# Nanobody mutations against a Deltaproteobacteria response regulator

The target was a response regulator from a Deltaproteobacteria bacterium, possibly one domain of it.

Target sequence: MTTTTAEATILVVDDDADCRTILGHLLERSGYHTRRAASGEEAVRIALAEPIDVILLDVMMPGMDGFAVCEALHQAGKRIPIILLTARDDIDVRLEGMHRGVSEFLTKPINRIELLARVRAQLHIRDLARQLERVEGNLQALGHRTAPRS

Starting nanobody, numbered sequentially along the chain: QVQLQESGGGLVQAGGSLRLSCAASGNVDNLLEYGWYRQAPGKERELVASILVDVLTKYADSVKGRFTISRDNAKNTVYLQMNSLKPEDTAVYYCAATEQIYNPSLIPKPEDFDYWGQGTQVTVSS

In silico complex, binder last:
Amino acid sequence: MTTTTAEATILVVDDDADCRTILGHLLERSGYHTRRAASGEEAVRIALAEPIDVILLDVMMPGMDGFAVCEALHQAGKRIPIILLTARDDIDVRLEGMHRGVSEFLTKPINRIELLARVRAQLHIRDLARQLERVEGNLQALGHRTAPRS
Amino acid sequence: QVQLQESGGGLVQAGGSLRLSCAASGNVDNLLEYGWYRQAPGKERELVASILVDVLTKYADSVKGRFTISRDNAKNTVYLQMNSLKPEDTAVYYCAATEQIYNPSLIPKPEDFDYWGQGTQVTVSS
């Protein structure tokens, strides 16, 4: 029962100001808090400094592109779900190389239902992963007293 | 399916004002962008104004400062307030809507819109 994800913070990363504004407002009208970054460098700085629940990340940015952001966060040990925004023809080339650091791809044009469904799905997966980590931690604590005899 | 119904057109003297309304009905909850287009006799249909996600507005250069697009989400209605009207504004005005976000940085093209109204005539006399 994870009905509290509506308070989640989504980091919107796009070098285009209009795209950032539109995606941010769309998410905020649906109950999310947003942080916004105009570059890959800014996105990494925010994600390392603040609690971010999902990253919505444009692939094509000057300088540090979306894949470089994914790599930087992976190297820093951050496990934040990332949804990459891409044009359709870019996704086939990049998907295999980035799948381990990217939770989802979303191709333009974007509609409200698809965007919000993917954000909700990533939040639910994260919540389940956190619950599993709690259960595993509890079992390890019990395991010091009940470890297998081997 | 979405239906769009324009109203508020008519005859007005140059310098006057007119307010167009576009009522959206049907499966309207997923609409993201509305546009007003106009078509004068012998001319191509052209964008007048658009509003995306209730915050990003765009205007044709010929109407900037005179026309204002706005939306009332509770009524599912989009308005075009037209002030300081000129004979050159004479045209059939069409309401359009879409559920898609294509490229917010560009002027929306007619083919980006999935739904269209029947049009309302605006005639500005000198």

All structures and changes in binding described here were predicted by computation, and none was measured.

## 1. Positions 32 and 105

The first mutant had arginine in place of Leu32, which lay against target Asn111 and Arg112, and isoleucine in place of Ser105, which hydrogen-bonded to target Asp16. Predicted affinity was much lower than for the starting design, which remained the reference. No reliable complex emerged. Arginine may have repelled Arg112, and isoleucine may have crowded Asp16.

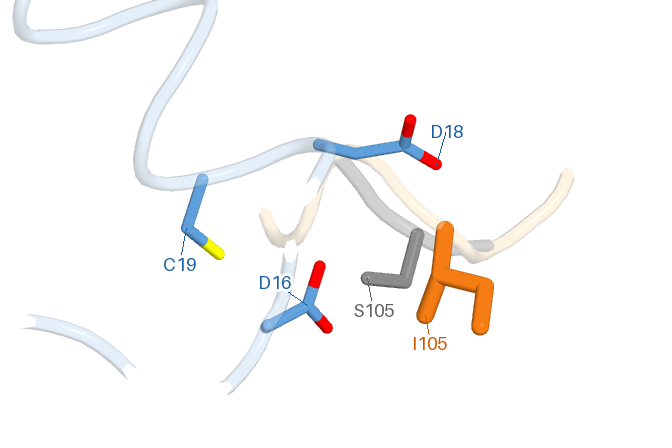
Isoleucine in place of Ser105 near target Asp16, Asp18 and Cys19, with the mutant laid onto the earlier pose (old side chain gray, new orange, target blue). Dashes in these pictures mark polar contacts in a single prediction; the text follows the consensus of the predictions, so the two can differ.

## 2. Positions 52, 53 and 58

Phenylalanine stood in place of Leu52, leucine in place of Val53 and arginine in place of Lys58. Leu52 had touched target Ile22, Val53 had touched Ile22, His25 and Leu26, and Lys58 had formed a salt bridge with Asp18. The mutations were expected to reduce affinity sharply and were dropped. The binding mode was unresolved, perhaps because larger side chains did not fit against the target helix.

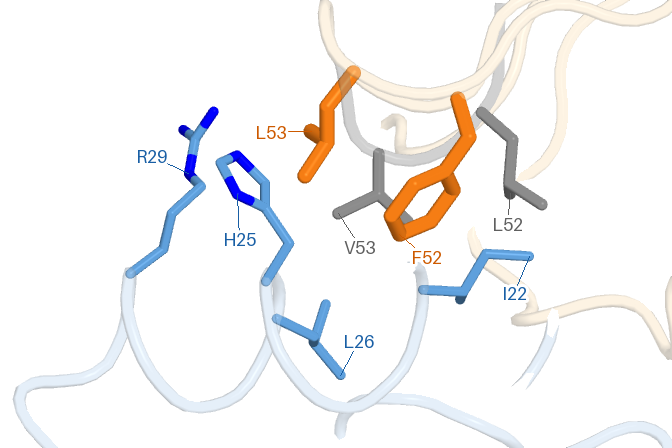
Phenylalanine at 52 and leucine at 53 near target Ile22, His25 and Leu26.

## 3. Positions 32, 52 and 54

This mutant carried asparagine in place of Leu32, valine in place of Leu52 and phenylalanine in place of Asp54. The leucines had met target Asn111 and Arg112, and Ile22, respectively, while Asp54 had paired with Arg29. The set was predicted to diminish binding greatly and was discarded. No dependable pose was found; weaker packing and removal of the salt bridge were both plausible causes.

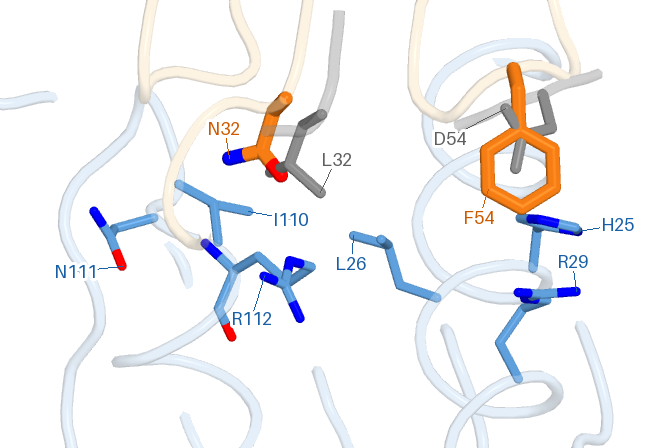
Asparagine at 32 and phenylalanine at 54 near target Arg29, Asn111 and Arg112.

## 4. Positions 32 and 101

Glycine went in place of Leu32, beside target Asn111 and Arg112, and methionine in place of Ile101, which touched target Ile22 and Ile110 and shared a backbone hydrogen bond with the latter. Predicted affinity was far lower, so the reference stood. The nanobody could not be placed reliably. Losing two branched hydrophobic side chains may have loosened its loops.

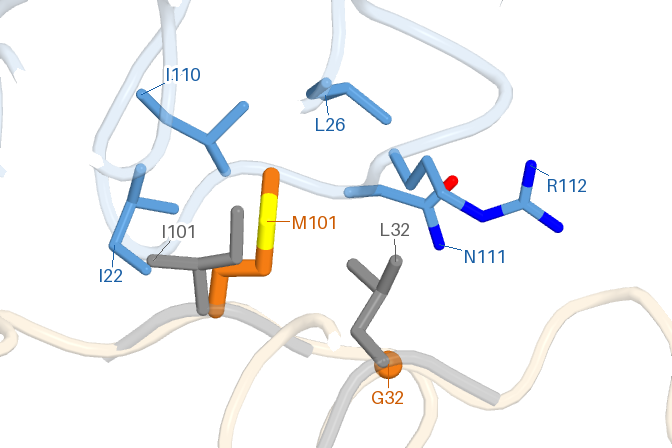
Glycine at 32 and methionine at 101 near target Ile22, Ile110 and Arg112.

## 5. Positions 32 and 53

Isoleucine was put in place of Leu32, next to target Asn111 and Arg112, and glycine in place of Val53, which rested on target Ile22, His25 and Leu26. The pair was expected to enhance affinity greatly and became the reference.

Ile32 only grazed target Leu26 and Arg112, while the Gly53 backbone hydrogen-bonded to His25. Binder Val55 and Leu56 reached target Thr21, although Leu56 left Ile22. Removing the side chain at 53 may have let the CDR2 loop settle against the helix, but neither mutation was tested alone.

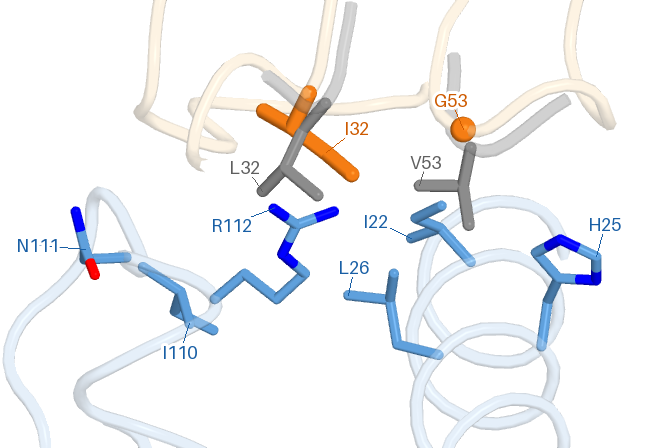
Isoleucine at 32 and glycine at 53 near target His25, Leu26 and Arg112.

## 6. Positions 32, 53 and 100

The mutations were glutamate in place of Ile32, leucine in place of Gly53 and asparagine in place of Gln100. The old residues had brushed target Leu26 and Arg112, bonded to His25 and touched Pro109, respectively. Predicted affinity was much lower, and none was kept.

Glu32 formed a salt bridge with target Arg112, Leu53 contacted Ile22, His25 and Leu26, and Asn100 stayed on Pro109. However, backbone hydrogen bonds from position 53 to His25 and from binder Asp29 to Arg112 disappeared. The added contacts apparently did not compensate.

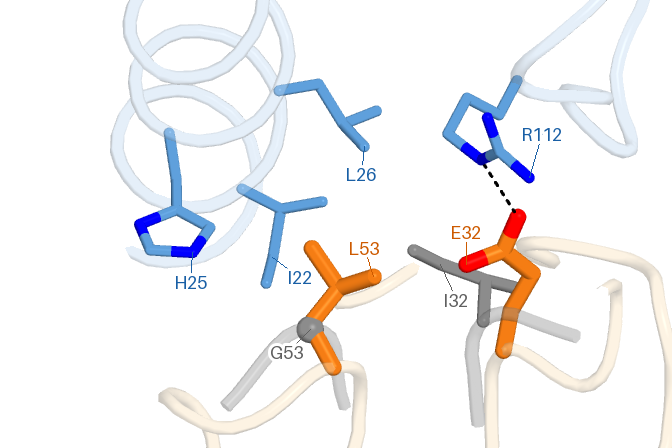
Glutamate at 32 and leucine at 53 near target Ile22, His25, Leu26 and Arg112.

## 7. Positions 102 and 104

Arginine was tried in place of Tyr102, which lay on target Pro109, with serine in place of Pro104, which met target Asp18, Cys19 and Ile22. Together they were predicted to diminish binding severely and were rejected. The complex was poorly defined, possibly because both rings had supplied packing surface and the proline had stiffened CDR3.

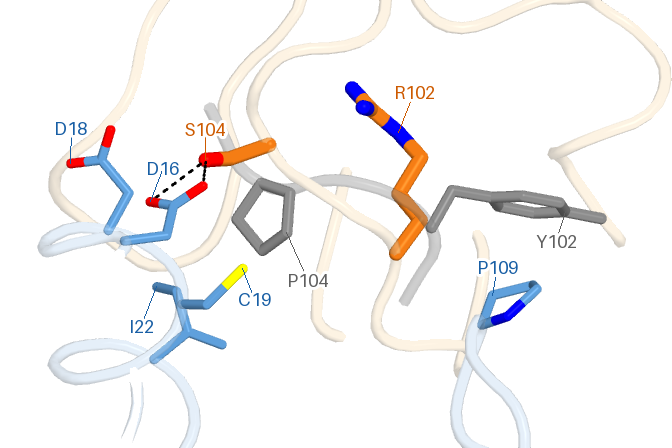
Arginine at 102 and serine at 104 near target Asp18, Cys19, Ile22 and Pro109.

## 8. Positions 99 and 105

This mutant had aspartate in place of Glu99, which skimmed target Ile110, Asn111 and Arg112, and threonine in place of Ser105, the hydrogen-bond partner of target Asp16. Predicted affinity was lower, leaving the reference unchanged. Asp99 gained hydrogen bonds to Asn111, and Thr105 both bonded to and pressed against Asp16. These contacts did not explain the decline.

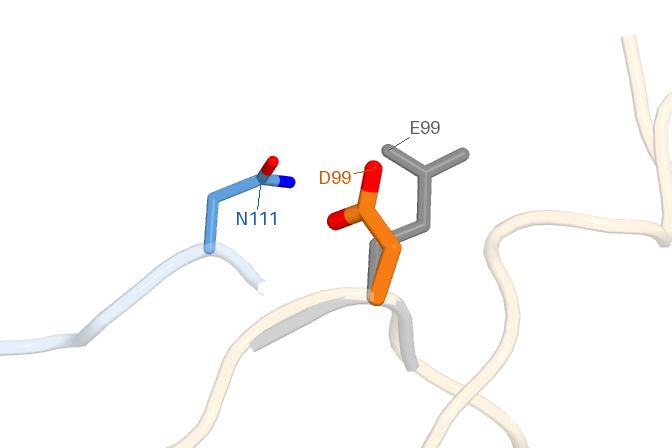
Aspartate in place of Glu99 beside target Asn111.

## 9. Positions 56 and 103

Lysine went in place of Leu56, which contacted target Asp18 and Thr21, and arginine in place of Asn103, which scarcely reached target Asp16. The pair was expected to reduce affinity substantially and was set aside. No trustworthy pose resulted. Although the nearby aspartates invited positive charge, leucine's packing may have mattered more.

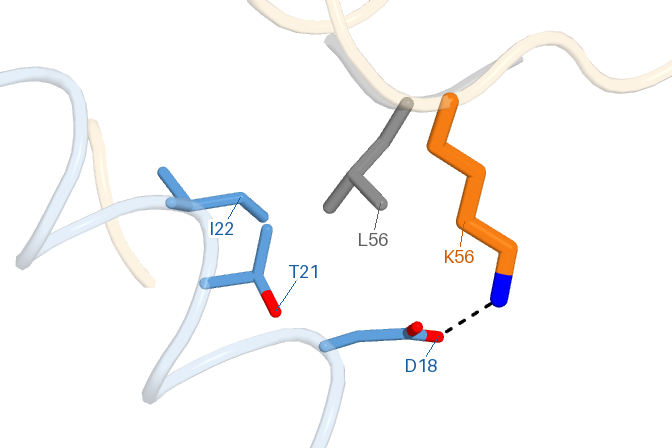
Lysine in place of Leu56 near target Asp18, Thr21 and Ile22.

## 10. Positions 31 and 53

Glutamine stood in place of Leu31, in marginal contact with target Arg112, and tyrosine in place of Gly53, whose backbone bonded to target His25. Predicted affinity was far lower, and the mutant was dropped. Its orientation on the target was uncertain. As with leucine, bulk at 53 may have held CDR2 away from the helix.

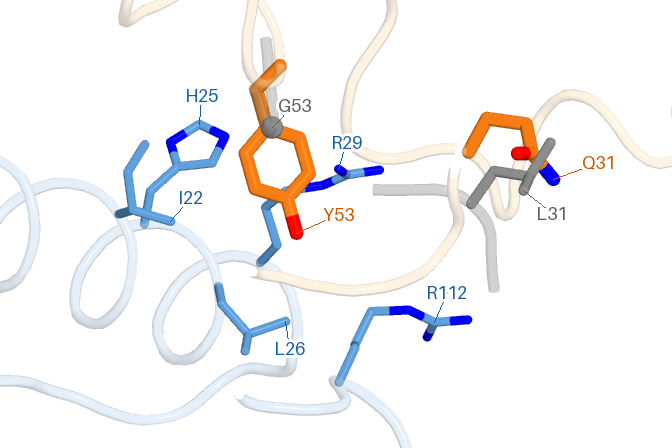
Glutamine at 31 and tyrosine at 53 near target His25, Leu26 and Arg112.

## 11. Positions 101 and 102

Valine was put in place of Ile101, which touched target Ile22 and Ile110, and phenylalanine in place of Tyr102, which touched target Pro109. These mutations were predicted to diminish binding and were not retained.

CDR3 shifted by one residue: Val101 moved to target Pro109 and Asn111, while Phe102 took over the backbone bond to Ile110 and nestled among Ile22, Leu23, Leu26, Ile110 and Arg112. Binder Lys58 lost its salt bridge with Asp18, and Leu56 left Thr21. The rearrangement may have cost more in CDR2 than it gained in CDR3.

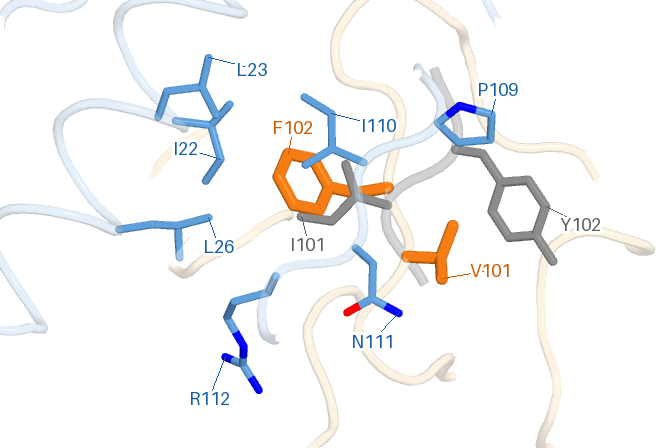
Valine at 101 and phenylalanine at 102 near target Ile22, Leu26, Pro109 and Ile110, with the old binder laid onto the new pose.

## 12. Positions 54 and 101

The mutant carried asparagine in place of Asp54, originally paired with target Arg29, and tryptophan in place of Ile101, which lay against target Ile22 and Ile110. Predicted affinity was much lower, and the reference was kept. Modelling gave no convincing complex. Tryptophan may have been too large, and the lost charge may also have contributed.

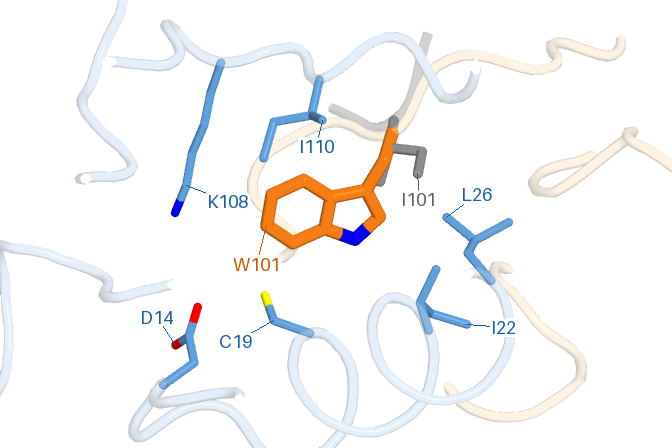
Tryptophan in place of Ile101 near target Ile22, Leu26 and Ile110.

## 13. Positions 104 and 105

Glutamine went in place of Pro104, which sat on target Asp18, Cys19 and Ile22, and glycine in place of Ser105, which bonded to target Asp16. The pair was expected to reduce affinity greatly and was discarded. No clear binding mode remained, perhaps because both mutations made the loop more flexible.

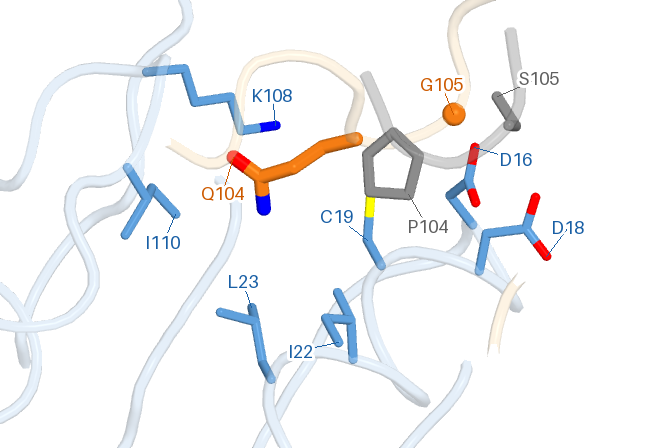
Glutamine at 104 and glycine at 105 near target Asp16, Asp18, Cys19 and Ile22.

## 14. Positions 105 and 106

Alanine was tried in place of Ser105, the partner of target Asp16, with lysine in place of Leu106, which had no steady target contact. This mutant was predicted to boost binding and became the reference.

Ala105 rested against Asp16, and Lys106 made no lasting contact. Binder Leu56 regained target Ile22, while binder Ile101 lost it. The serine hydrogen bond thus seemed dispensable, and a small side chain may have sufficed, although the gain could not be assigned to either mutation.

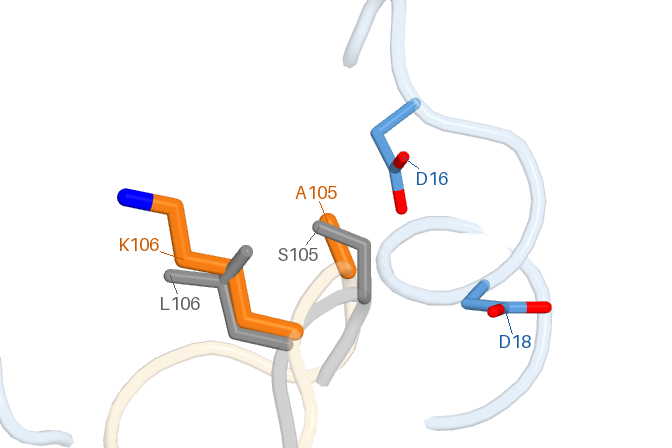
Alanine at 105 and lysine at 106 with target Asp16 and Asp18.

## 15. Positions 56 and 104

Arginine stood in place of Leu56, which touched target Asp18, Thr21 and Ile22, and tryptophan in place of Pro104, which touched Asp18, Cys19 and Ile22. Predicted affinity was far lower, so neither was adopted. The pose was indeterminate. Both positions faced the same stretch of helix, which may have favored compact nonpolar residues.

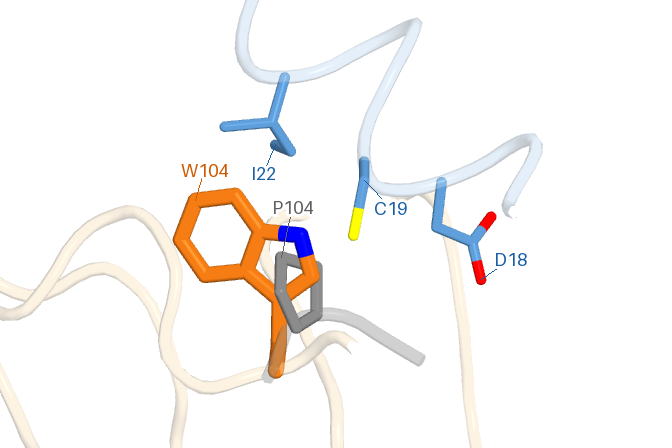
Tryptophan in place of Pro104 near target Asp18, Cys19 and Ile22.

## 16. Positions 100, 107 and 111

The binder received leucine in place of Gln100, methionine in place of Ile107 and serine in place of Glu111. Only Gln100 had steadily touched the target, at Pro109. The combination was expected to enhance affinity and became the reference.

Leu100 covered target Pro109 and Asn111, while binder Ile101 stopped packing against Ile110 but kept its backbone bond. Met107 and Ser111 made no persistent contacts. Broader nonpolar contact at 100 was a plausible cause, though indirect effects of the other mutations remained possible.

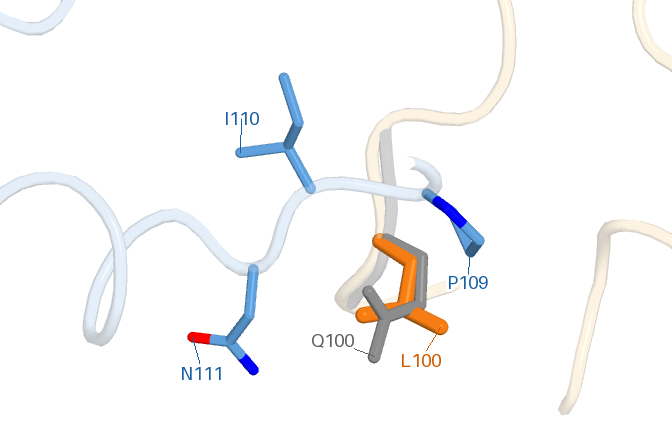
Leucine in place of Gln100 beside target Pro109, Ile110 and Asn111.

## 17. Positions 52, 99 and 102

This mutant had methionine in place of Leu52, glycine in place of Glu99 and arginine in place of Tyr102. The old residues had touched target Ile22, grazed Ile110 through Arg112, and lain on Pro109, respectively. They were replaced at a large cost in predicted affinity, and the reference stood.

Met52 kept Ile22 and Gly99 remained peripheral, but Arg102 hardly reached Pro109. Binder Pro104 and Ala105 lost target Ile22 and Asp16, respectively, although Ile101 regained packing. Removing the tyrosine ring may have unseated this end of CDR3.

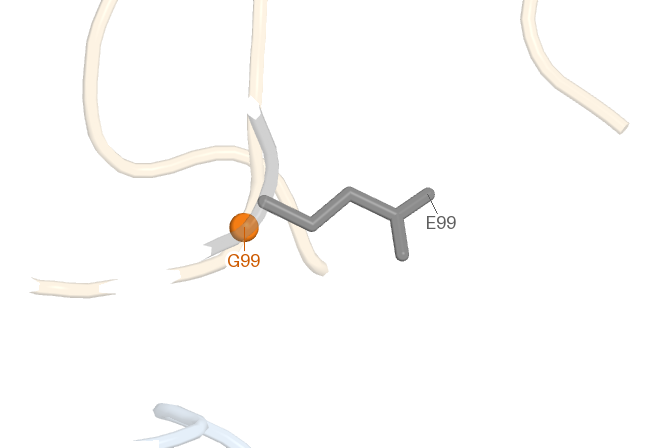
Glycine in place of Glu99, with no target residue close enough to be drawn.

## 18. Positions 31 and 101

Alanine went in place of Leu31, which brushed target Arg112, and serine in place of Ile101, whose backbone bonded to target Ile110. The mutations were predicted to diminish binding greatly and were rejected. No credible pose was obtained. Despite their sparse contacts, the old side chains may have held the loops in shape.

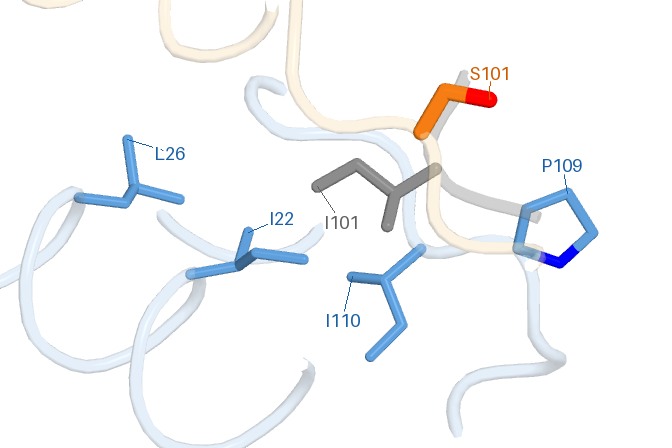
Serine in place of Ile101 near target Ile22, Leu26, Pro109 and Ile110.

## What the predictions favored

The best design was mutant 16, carrying Ile32, Gly53, Leu100, Ala105, Lys106, Met107 and Ser111. Its interface was modelled with confidence, and its predicted affinity was far higher than at the start.

Final sequence: QVQLQESGGGLVQAGGSLRLSCAASGNVDNLIEYGWYRQAPGKERELVASILGDVLTKYADSVKGRFTISRDNAKNTVYLQMNSLKPEDTAVYYCAATELIYNPAKMPKPSDFDYWGQGTQVTVSS

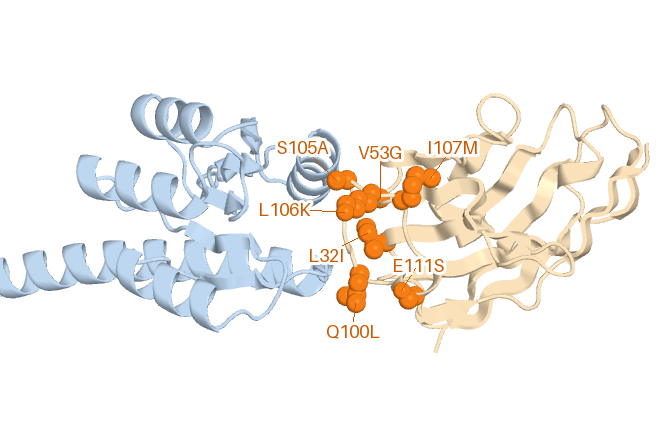
The final complex, with the target pale blue, the binder pale orange and side chains that differ from the start as orange spheres.

Along the target helix from Asp18 to His25, the predictions favored compact nonpolar binder residues: Leu52, Val55, Leu56 and Pro104. Gly53 offered a backbone bond to His25, Lys58 a countercharge to Asp18, and Ala105 a small contact with neighboring Asp16.

Along the target segment from Pro109 to Arg112, they favored nonpolar binder Leu100 and aromatic Tyr102 on Pro109, and hydrophobic Ile32 against Arg112. Backbone bonds joined binder Ile101 to Ile110 and binder Asp29 to Arg112.

The predictions argued against bulk at binder position 53, positive charge at 56 or 102, polar residues at 32, and replacing Ile101 or Pro104. Added salt bridges or hydrogen bonds did not ensure higher predicted affinity. Because every mutant combined mutations, these preferences remained inferences.